# Substitutions at a nanobody's interface with a YCII-related protein

The surface this nanobody covers combines helices bearing methionine, valine and leucine side chains, a neighbouring stretch of β-sheet, and loops with several charged residues. It belongs to a YCII-related domain-containing protein from Actinomycetes.

Target sequence: MAKYVLLKHYRGAPAGVNDVPMEQWSERDVADHLQYMEDFAERLRESGEFVDSLALSDRGTFVRYDGVGRPPLTDSAALDAKDLVAGWMIIDVADHDRALELAAELSAEPGKDGEPIHEWLELRPVLG

Starting nanobody: QWQLVESGGGLVQAGGSLRLSCTASGFTISKFDLGWYRQTAGNEREWVALIESGGITSYADSVKGRFTISRDNAKNTVYLQMNSLKPEDTAVYYCTALMAVPGFDVLLYWGQGTPVTVSS

The predicted pose of the binder on its target:
């Protein structure tokens, strides 16, 4: 068994196919997308492959220690200026091939008119 | 169809004020984090302000003390009060709505934008 992190990014990796903004999706398109995501997570819970997941804000703050008695230095990350993580899922799977299968299945999530989004996902092994 | 519609943009003199509004249709904003971005020609969109579903606010350094974000869930509307406007605030302003969904995904909606011009 090996642990991996699946990462979604707000800006995404290089352009996918059928990159239609959510503003153009019907209510049915949104509902189908949400159902797919819930079903995916539930199947992984049933198989024991799901560890944890979170969605993240489109806003981040970089923080740096500035010395004793000084407030921290901060720098705000903007969605358009940085490749910000939109969410992560930790999976515990038999091998890398299984991780690739799950990432591909997730990348096929439905978007506009039920068509697969073809979203690029980052798959990163957990050290240790 | 889920949409965000901005209004209240326009031409204003430096030192003046504007109040932008953004009304959601097709969904209720109560569970969404709401925000404002702005964009000048040839540049990427710049984050301006955020108000979380729980009411916590945050601002870009360039607008702190001058801009105030607020929400009225009963009117399904988010506002940006812009005071002490400067020519560098000239941009197209976009509102956003963001909510977490199962499986680490997000719903992120953008309005079409409302132009703001601050003359010197």
């Amino acid at each position: 068994m090996a642990k991996y992190v699946l990462l979604k990014h707000y800006r995404g990796a290089p352009a996918g196919v059928n990159d239609v903004p959510m503003e153009q999706w019907s209510e049915r398109d949104v509902a189908d997308h949400l159902q797919y995501m819930e079903d995916f997570a539930e199947r992984l819970r049933e198989s024991g492959e799901f560890v944890d997941s979170l969605a993240l804000s489109d806003r981040g703050t970089f923080v740096r220690y500035d010395g004793v008695g000084r407030p921290p230095l901060t720098d705000s990350a903007a969605l358009d200026a940085k490749d910000l993580v939109a969410g992560w899922m930790i999976i515990d799977v038999a091998d890398h091939d299984r991780a690739l299968e799950l990432a591909a299945e997730l990348s096929a999530e439905p978007g506009k008119d039920g068509e697969p989004i073809h979203e690029w996902l980052e798959l990163r092994p957990v050290l240790g | 169809q889920w949409q965000l519609v901005e209004s209240g943009g326009g031409l204003v003199q430096a030192g003046g004020s504007l109040r932008l509004s953004c009304t959601a249709s097709g969904f209720t904003i109560s569970k969404f984090d709401l925000g404002w971005y702005r964009q000048t020609a040839g540049n990427e969109r710049e984050w301006v302000a955020l108000i979380e579903s729980g009411g916590i606010t945050s601002y870009a350094d360039s607008v702190k003390g001058r801009f105030t974000i607020s929400r009225d869930n009963a009117k399904n509307t988010v506002y940006l009060q812009m005071n002490s406007l400067k020519p560098e605030d000239t941009a197209v302003y976009y509102c956003t709505a963001l909510m977490a969904v199962p499986g680490f995904d997000v719903l992120l909606y953008w309005g079409q934008g409302t132009p703001v011009t601050v003359s010197s």

All structures and binding changes here are computed predictions, not experimental observations. Numbering runs sequentially along each chain and follows no antibody scheme.

CDR3 supplies most of the starting interface, with F104 lying against the target's sheet and V101 and L107 against its helices. From the framework, Y37 hydrogen-bonds to target D58, E44 forms a salt bridge with target R11, and W47 rests on target R59.

## 1. P102N and L108R

In the starting CDR3, P102 touches target E38 and L108 touches target Y10. Due to these substitutions, the predicted interaction is reinforced, and the mutant becomes the running best.

N102 stays against E38, while R108 trades Y10 for a salt bridge with target D58. Binder G103 also gains backbone hydrogen bonds to the target strand at L54 and A55. Removing proline may free the loop to pair with that strand, though the new charge pair could matter as much.

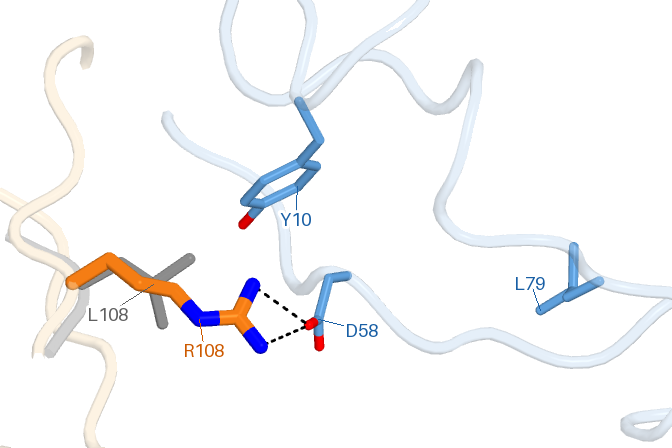
L108R beside target Y10, D58 and L79, with the old side chain gray, the new one orange and target residues blue. Each close-up shows one of several predicted models, with close polar atoms joined by dashes; only those that persist from model to model count as bonds in the text.

## 2. S58E and L98E

Binder S58, in CDR2, has no stable target contact, and L98, in CDR3, leans on target Y10. Given these substitutions, the mutant is expected to fall short of the running best in binding.

E58 remains out of contact. E98 leaves Y10 and forms a salt bridge with target R59, but binder R108 now sits near that same positive charge, and binder W110 loses its backbone hydrogen bond to target E23. The new pair may not repay these costs.

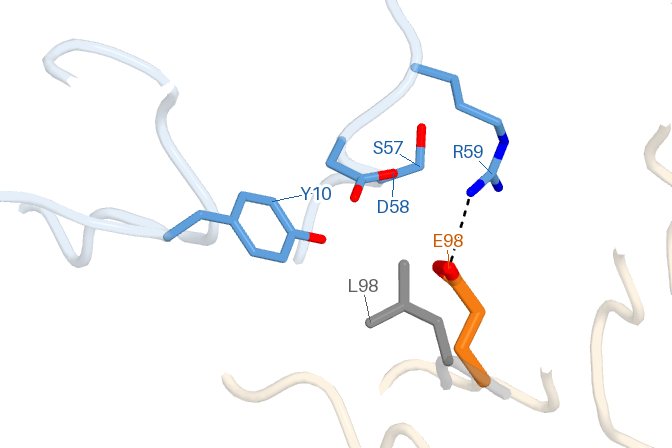
L98E with target Y10, S57, D58 and R59.

## 3. L98G and F104G

Binder L98 touches target Y10, while F104 nestles among target K8, M37, G87, W88, M89 and L106. The double substitution reduces predicted affinity.

G98 has no lasting contact, G104 only grazes the sheet, and binder G103 loses its pairing with target L54 and A55. Emptying the ring's largely hydrophobic site is probably the main cost, and the added glycines may also loosen the loop.

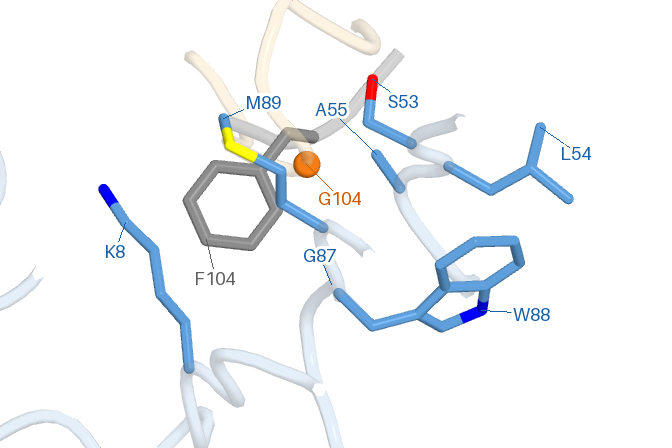
F104G with target K8, S53, L54, A55, G87, W88 and M89.

## 4. G103E and L107Y

Binder G103 hydrogen-bonds through its backbone to target S53, L54 and A55, and L107 lies against target M22 and L34. Here's the takeaway for this pair: modelled binding deteriorates.

E103 keeps the backbone bonds but brings its negative charge near target D52. Y107 keeps leucine's partners and adds target V30, while binder W110 loses its bond to target E23. Charge repulsion is a plausible cause, as is a shift forced by the larger ring.

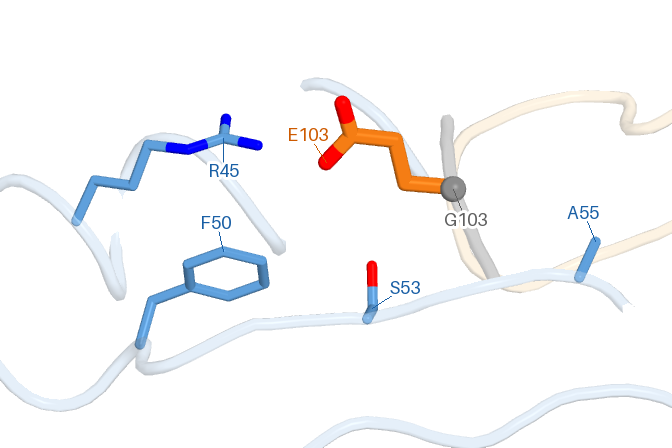
G103E with target R45, F50, S53 and A55.

## 5. L98E and D105F

Binder L98 contacts target Y10. D105, in CDR3, forms a salt bridge with target K8, hydrogen-bonds to H33, touches M37 and sits near the like-charged E109. The predicted call on this mutant is that it greatly reduces binding.

E98 pairs with target R59 but lies close to the acidic D58. F105 touches only target K8, without aspartate's polar bonds or its M37 contact. A bulky ring probably fits this spot poorly, and repulsion at 98 may add to the damage.

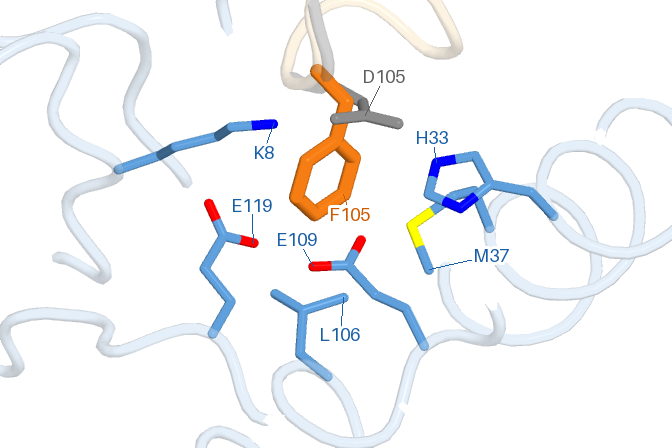
D105F with target K8, H33, M37, L106, E109 and E119.

## 6. L98Q and N102R

Binder L98 rests on target Y10, and N102 on target E38. With the running best as reference, computed affinity following these substitutions decreases.

Q98 only brushes target Y10, S57 and D58. R102 gains a salt bridge with E38 but also approaches target R45, and binder F104 loses contact with target M37. This helix presents both charges, so repulsion may offset what arginine gains. The polar residue at 98 could also contribute.

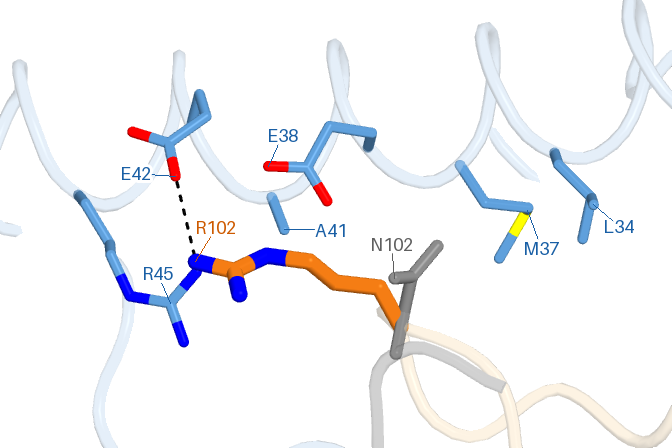
N102R with target L34, M37, E38, A41, E42 and R45.

## 7. L98V and Y109I

At opposite ends of CDR3, L98 touches target Y10 and Y109 lies over target M22 and E23. With these substitutions, the predicted interaction is essentially undisturbed, and the running best stays as it is.

V98 has no persistent contact, and I109 only skims M22 and E23. Unless the effects cancel, neither original side chain seems essential here. That suggests lost Y10 contact alone does not explain the earlier results involving position 98.

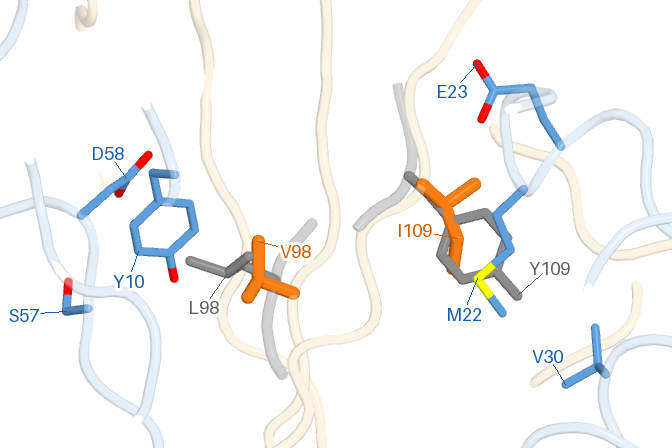
Y109I and L98V with target Y10, M22, E23, V30, S57 and D58.

## 8. A100L and L107I

In CDR3, A100 just reaches target A55, and L107 contacts target M22 and L34. Given these substitutions, the mutant is expected to bind less well than the running best.

L100 spreads across target A55, L56 and S57, and I107 retains both partners, so the contacts do not explain the decline. Crowding at 100 or awkward β-branching at 107 are only possibilities.

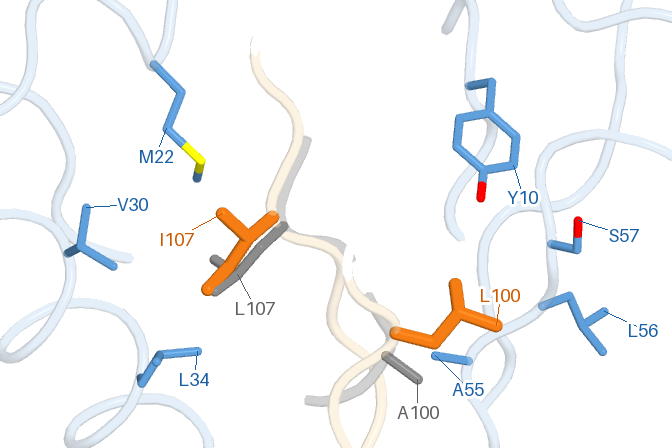
L107I and A100L with target Y10, M22, V30, L34, A55, L56 and S57.

## 9. A100V and D105H

Binder A100 sits at the edge of target A55, while D105 engages target K8, H33 and M37. Together, the substitutions reduce modelled affinity.

V100 makes fuller contact with A55. H105 touches K8 and M37 and keeps the H33 hydrogen bond, but the salt bridge is gone, and binder L107 slips off target L34. Both side chains grow, which may push the loop out of its preferred fit.

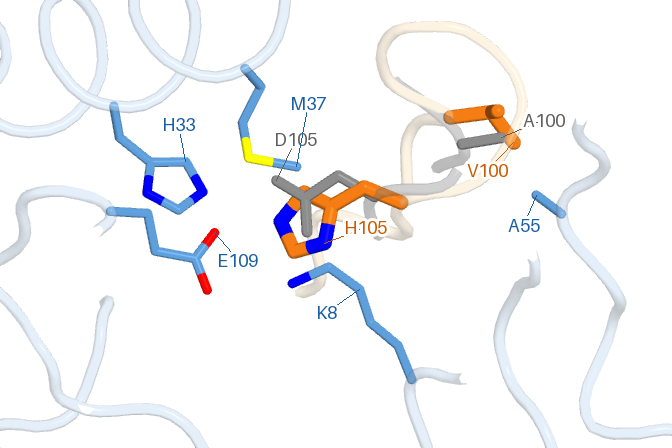
D105H and A100V with target K8, H33, M37, A55 and E109.

## 10. L98V and A100Y

Binder L98 meets target Y10, and A100 has only a light contact with target A55. The takeaway here is that predicted binding deteriorates sharply.

V98 loses Y10, Y100 presses on A55 without finding other partners, and binder F104 loses target M37. Since L98V is tolerated in mutant 7, tyrosine is the likelier culprit. Together with mutants 8 and 9, this suggests that position 100 has little room.

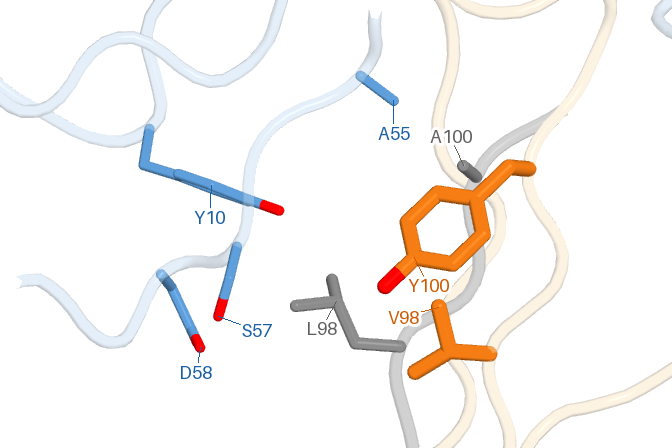
A100Y and L98V with target Y10, A55, S57 and D58.

## 11. G103V and D105W

Binder G103 pairs with the target strand from S53 to A55, and D105 makes polar bonds to target K8 and H33. Relative to the running best, expected affinity following these substitutions decreases.

V103 touches target M89 but gives up the backbone bonds. W105 reaches target K8, M37, L106 and E109 without aspartate's polar bonds. Valine may disfavor the backbone shape needed for strand pairing, and tryptophan may be too large despite its broad contact.

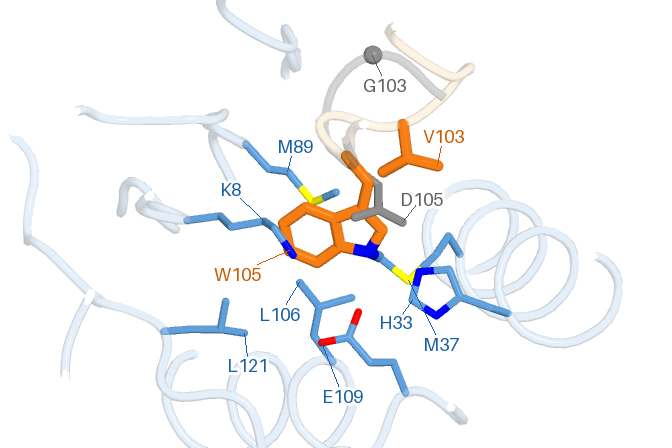
D105W and G103V with target K8, H33, M37, M89, L106, E109 and L121.

## 12. F104Y and D105V

Binder F104 occupies the site lined by target M37, M89 and L106, while D105 bonds to target K8 and H33 near E109. Due to these substitutions, the modelled interaction is reinforced. Both join P102N and L108R in the running best.

Y104 hydrogen-bonds to the backbone of target M37 and contacts M37, A41, S53 and M89. V105 sits against M37, shedding both the polar bonds and the like-charge approach to E109. The hydroxyl may anchor the ring, and compact valine may fit where larger residues do not, but neither effect is isolated. The K8 salt bridge appears dispensable in this combination.

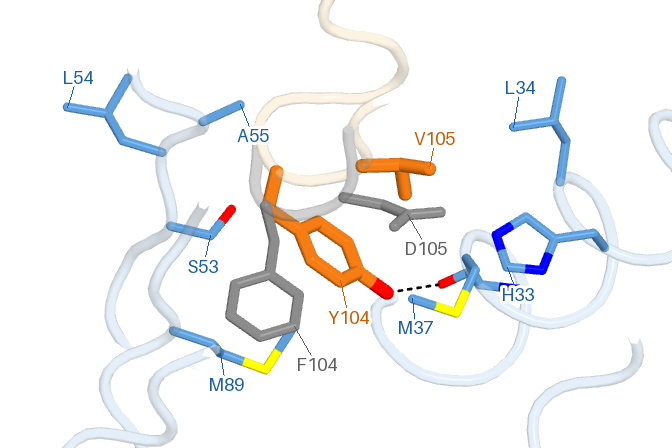
F104Y and D105V with target H33, L34, M37, S53, L54, A55 and M89.

## 13. N102A and Y109F

Binder N102 now only grazes target M37 and E38, and Y109 covers target M22 and E23. Given these substitutions, the mutant is expected to surpass the running best in binding, so both carry forward.

A102 settles against M37 and E38, and F109 keeps only M22. Elsewhere, binder W2 regains target V30, G103 regains its bond to target S53, and Y104 reaches target K8. Alanine may let the loop seat more closely, while phenylalanine preserves a nonpolar face for methionine. Either could account for the gain.

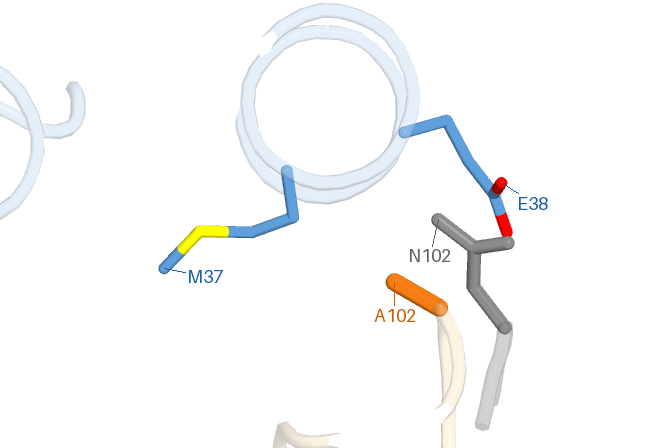
N102A with target M37 and E38.

## 14. L107M and F109N

Binder L107 and F109 both lie against target M22. The double substitution greatly reduces predicted affinity.

M107 keeps M22 and adds target V30, but N109 leaves M22 for E23. Binder W2 loses target E27, and the backbone bonds from binder G103 to target S53 and from W110 to E23 disappear. A small polar residue probably covers this hydrophobic patch poorly, although methionine's flexibility at 107 may share the blame.

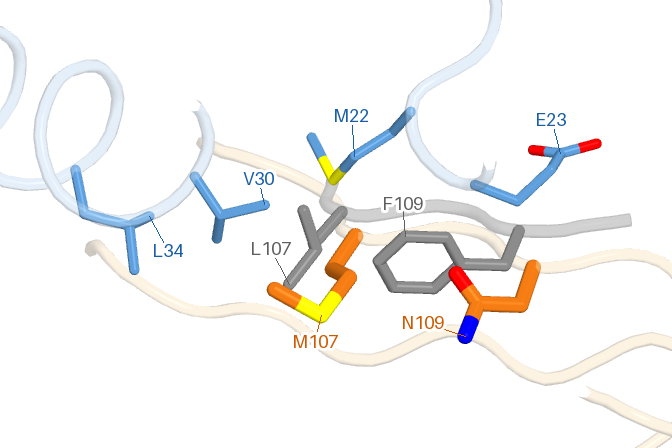
L107M and F109N with target M22, E23, V30 and L34.

## 15. Y104H and F109I

Binder Y104 contacts target K8, M37, S53, M89 and L106 and hydrogen-bonds to M37's backbone, while F109 rests on target M22. These substitutions sharply reduce computed affinity.

H104 touches target S53, L54 and M89 but loses K8, L106 and all interaction with M37. I109 shifts from M22 to E23. Isoleucine at 109 is tolerated in mutant 7, albeit in another background, so the likelier problem is a smaller, more polar ring underfilling the site at 104.

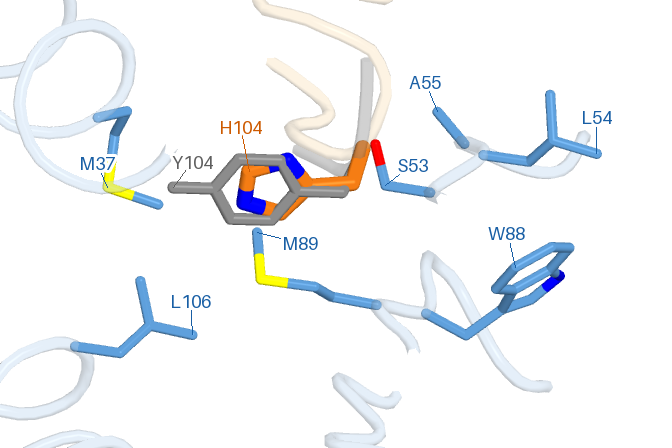
Y104H with target M37, S53, L54, A55, W88, M89 and L106.

## The resulting design

Mutant 13 is the best overall, carrying P102A, F104Y, D105V, L108R and Y109F relative to the start. It is predicted to bind far better than the starting nanobody, with moderate confidence in the modelled interface.

Final nanobody: QWQLVESGGGLVQAGGSLRLSCTASGFTISKFDLGWYRQTAGNEREWVALIESGGITSYADSVKGRFTISRDNAKNTVYLQMNSLKPEDTAVYYCTALMAVAGYVVLRFWGQGTPVTVSS

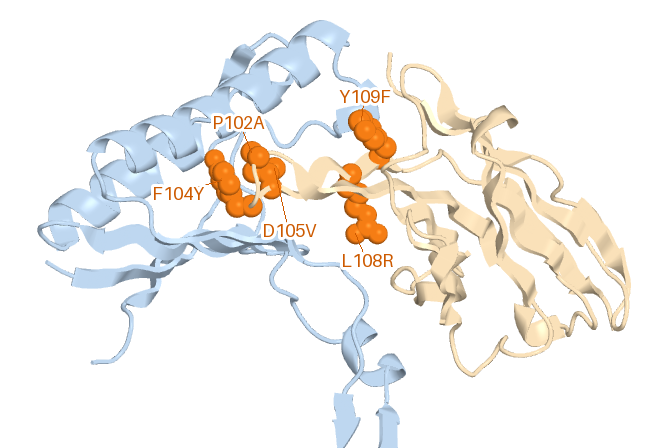
The whole final complex, with the target pale blue, the binder pale orange and side chains that differ from the start as orange spheres.

## What this target wants from a binder

The predictions favor a CDR3 with a large aromatic residue surrounded by compact ones. Binder Y104 fills the site between target M37 and M89, G103 pairs with the target strand at S53 to A55, and A102 and V105 sit against target M37. Alanine is preferred at 100.

Farther along, they favor nonpolar cover for target M22 from binder L107 and F109, and a positive R108 facing target D58. Framework residues W2, Y37, E44, W47 and W110 supply surrounding contacts, though none is varied.

The designs that fare worse add bulk at binder position 100, replace G103, shrink the ring at 104, put a ring at 105 or place asparagine at 109. The predictions also discourage new charges near like charges on the target, as at 98, 102 and 103, even when a salt bridge forms. Because every mutant carries a pair of substitutions, each single-position preference remains an inference.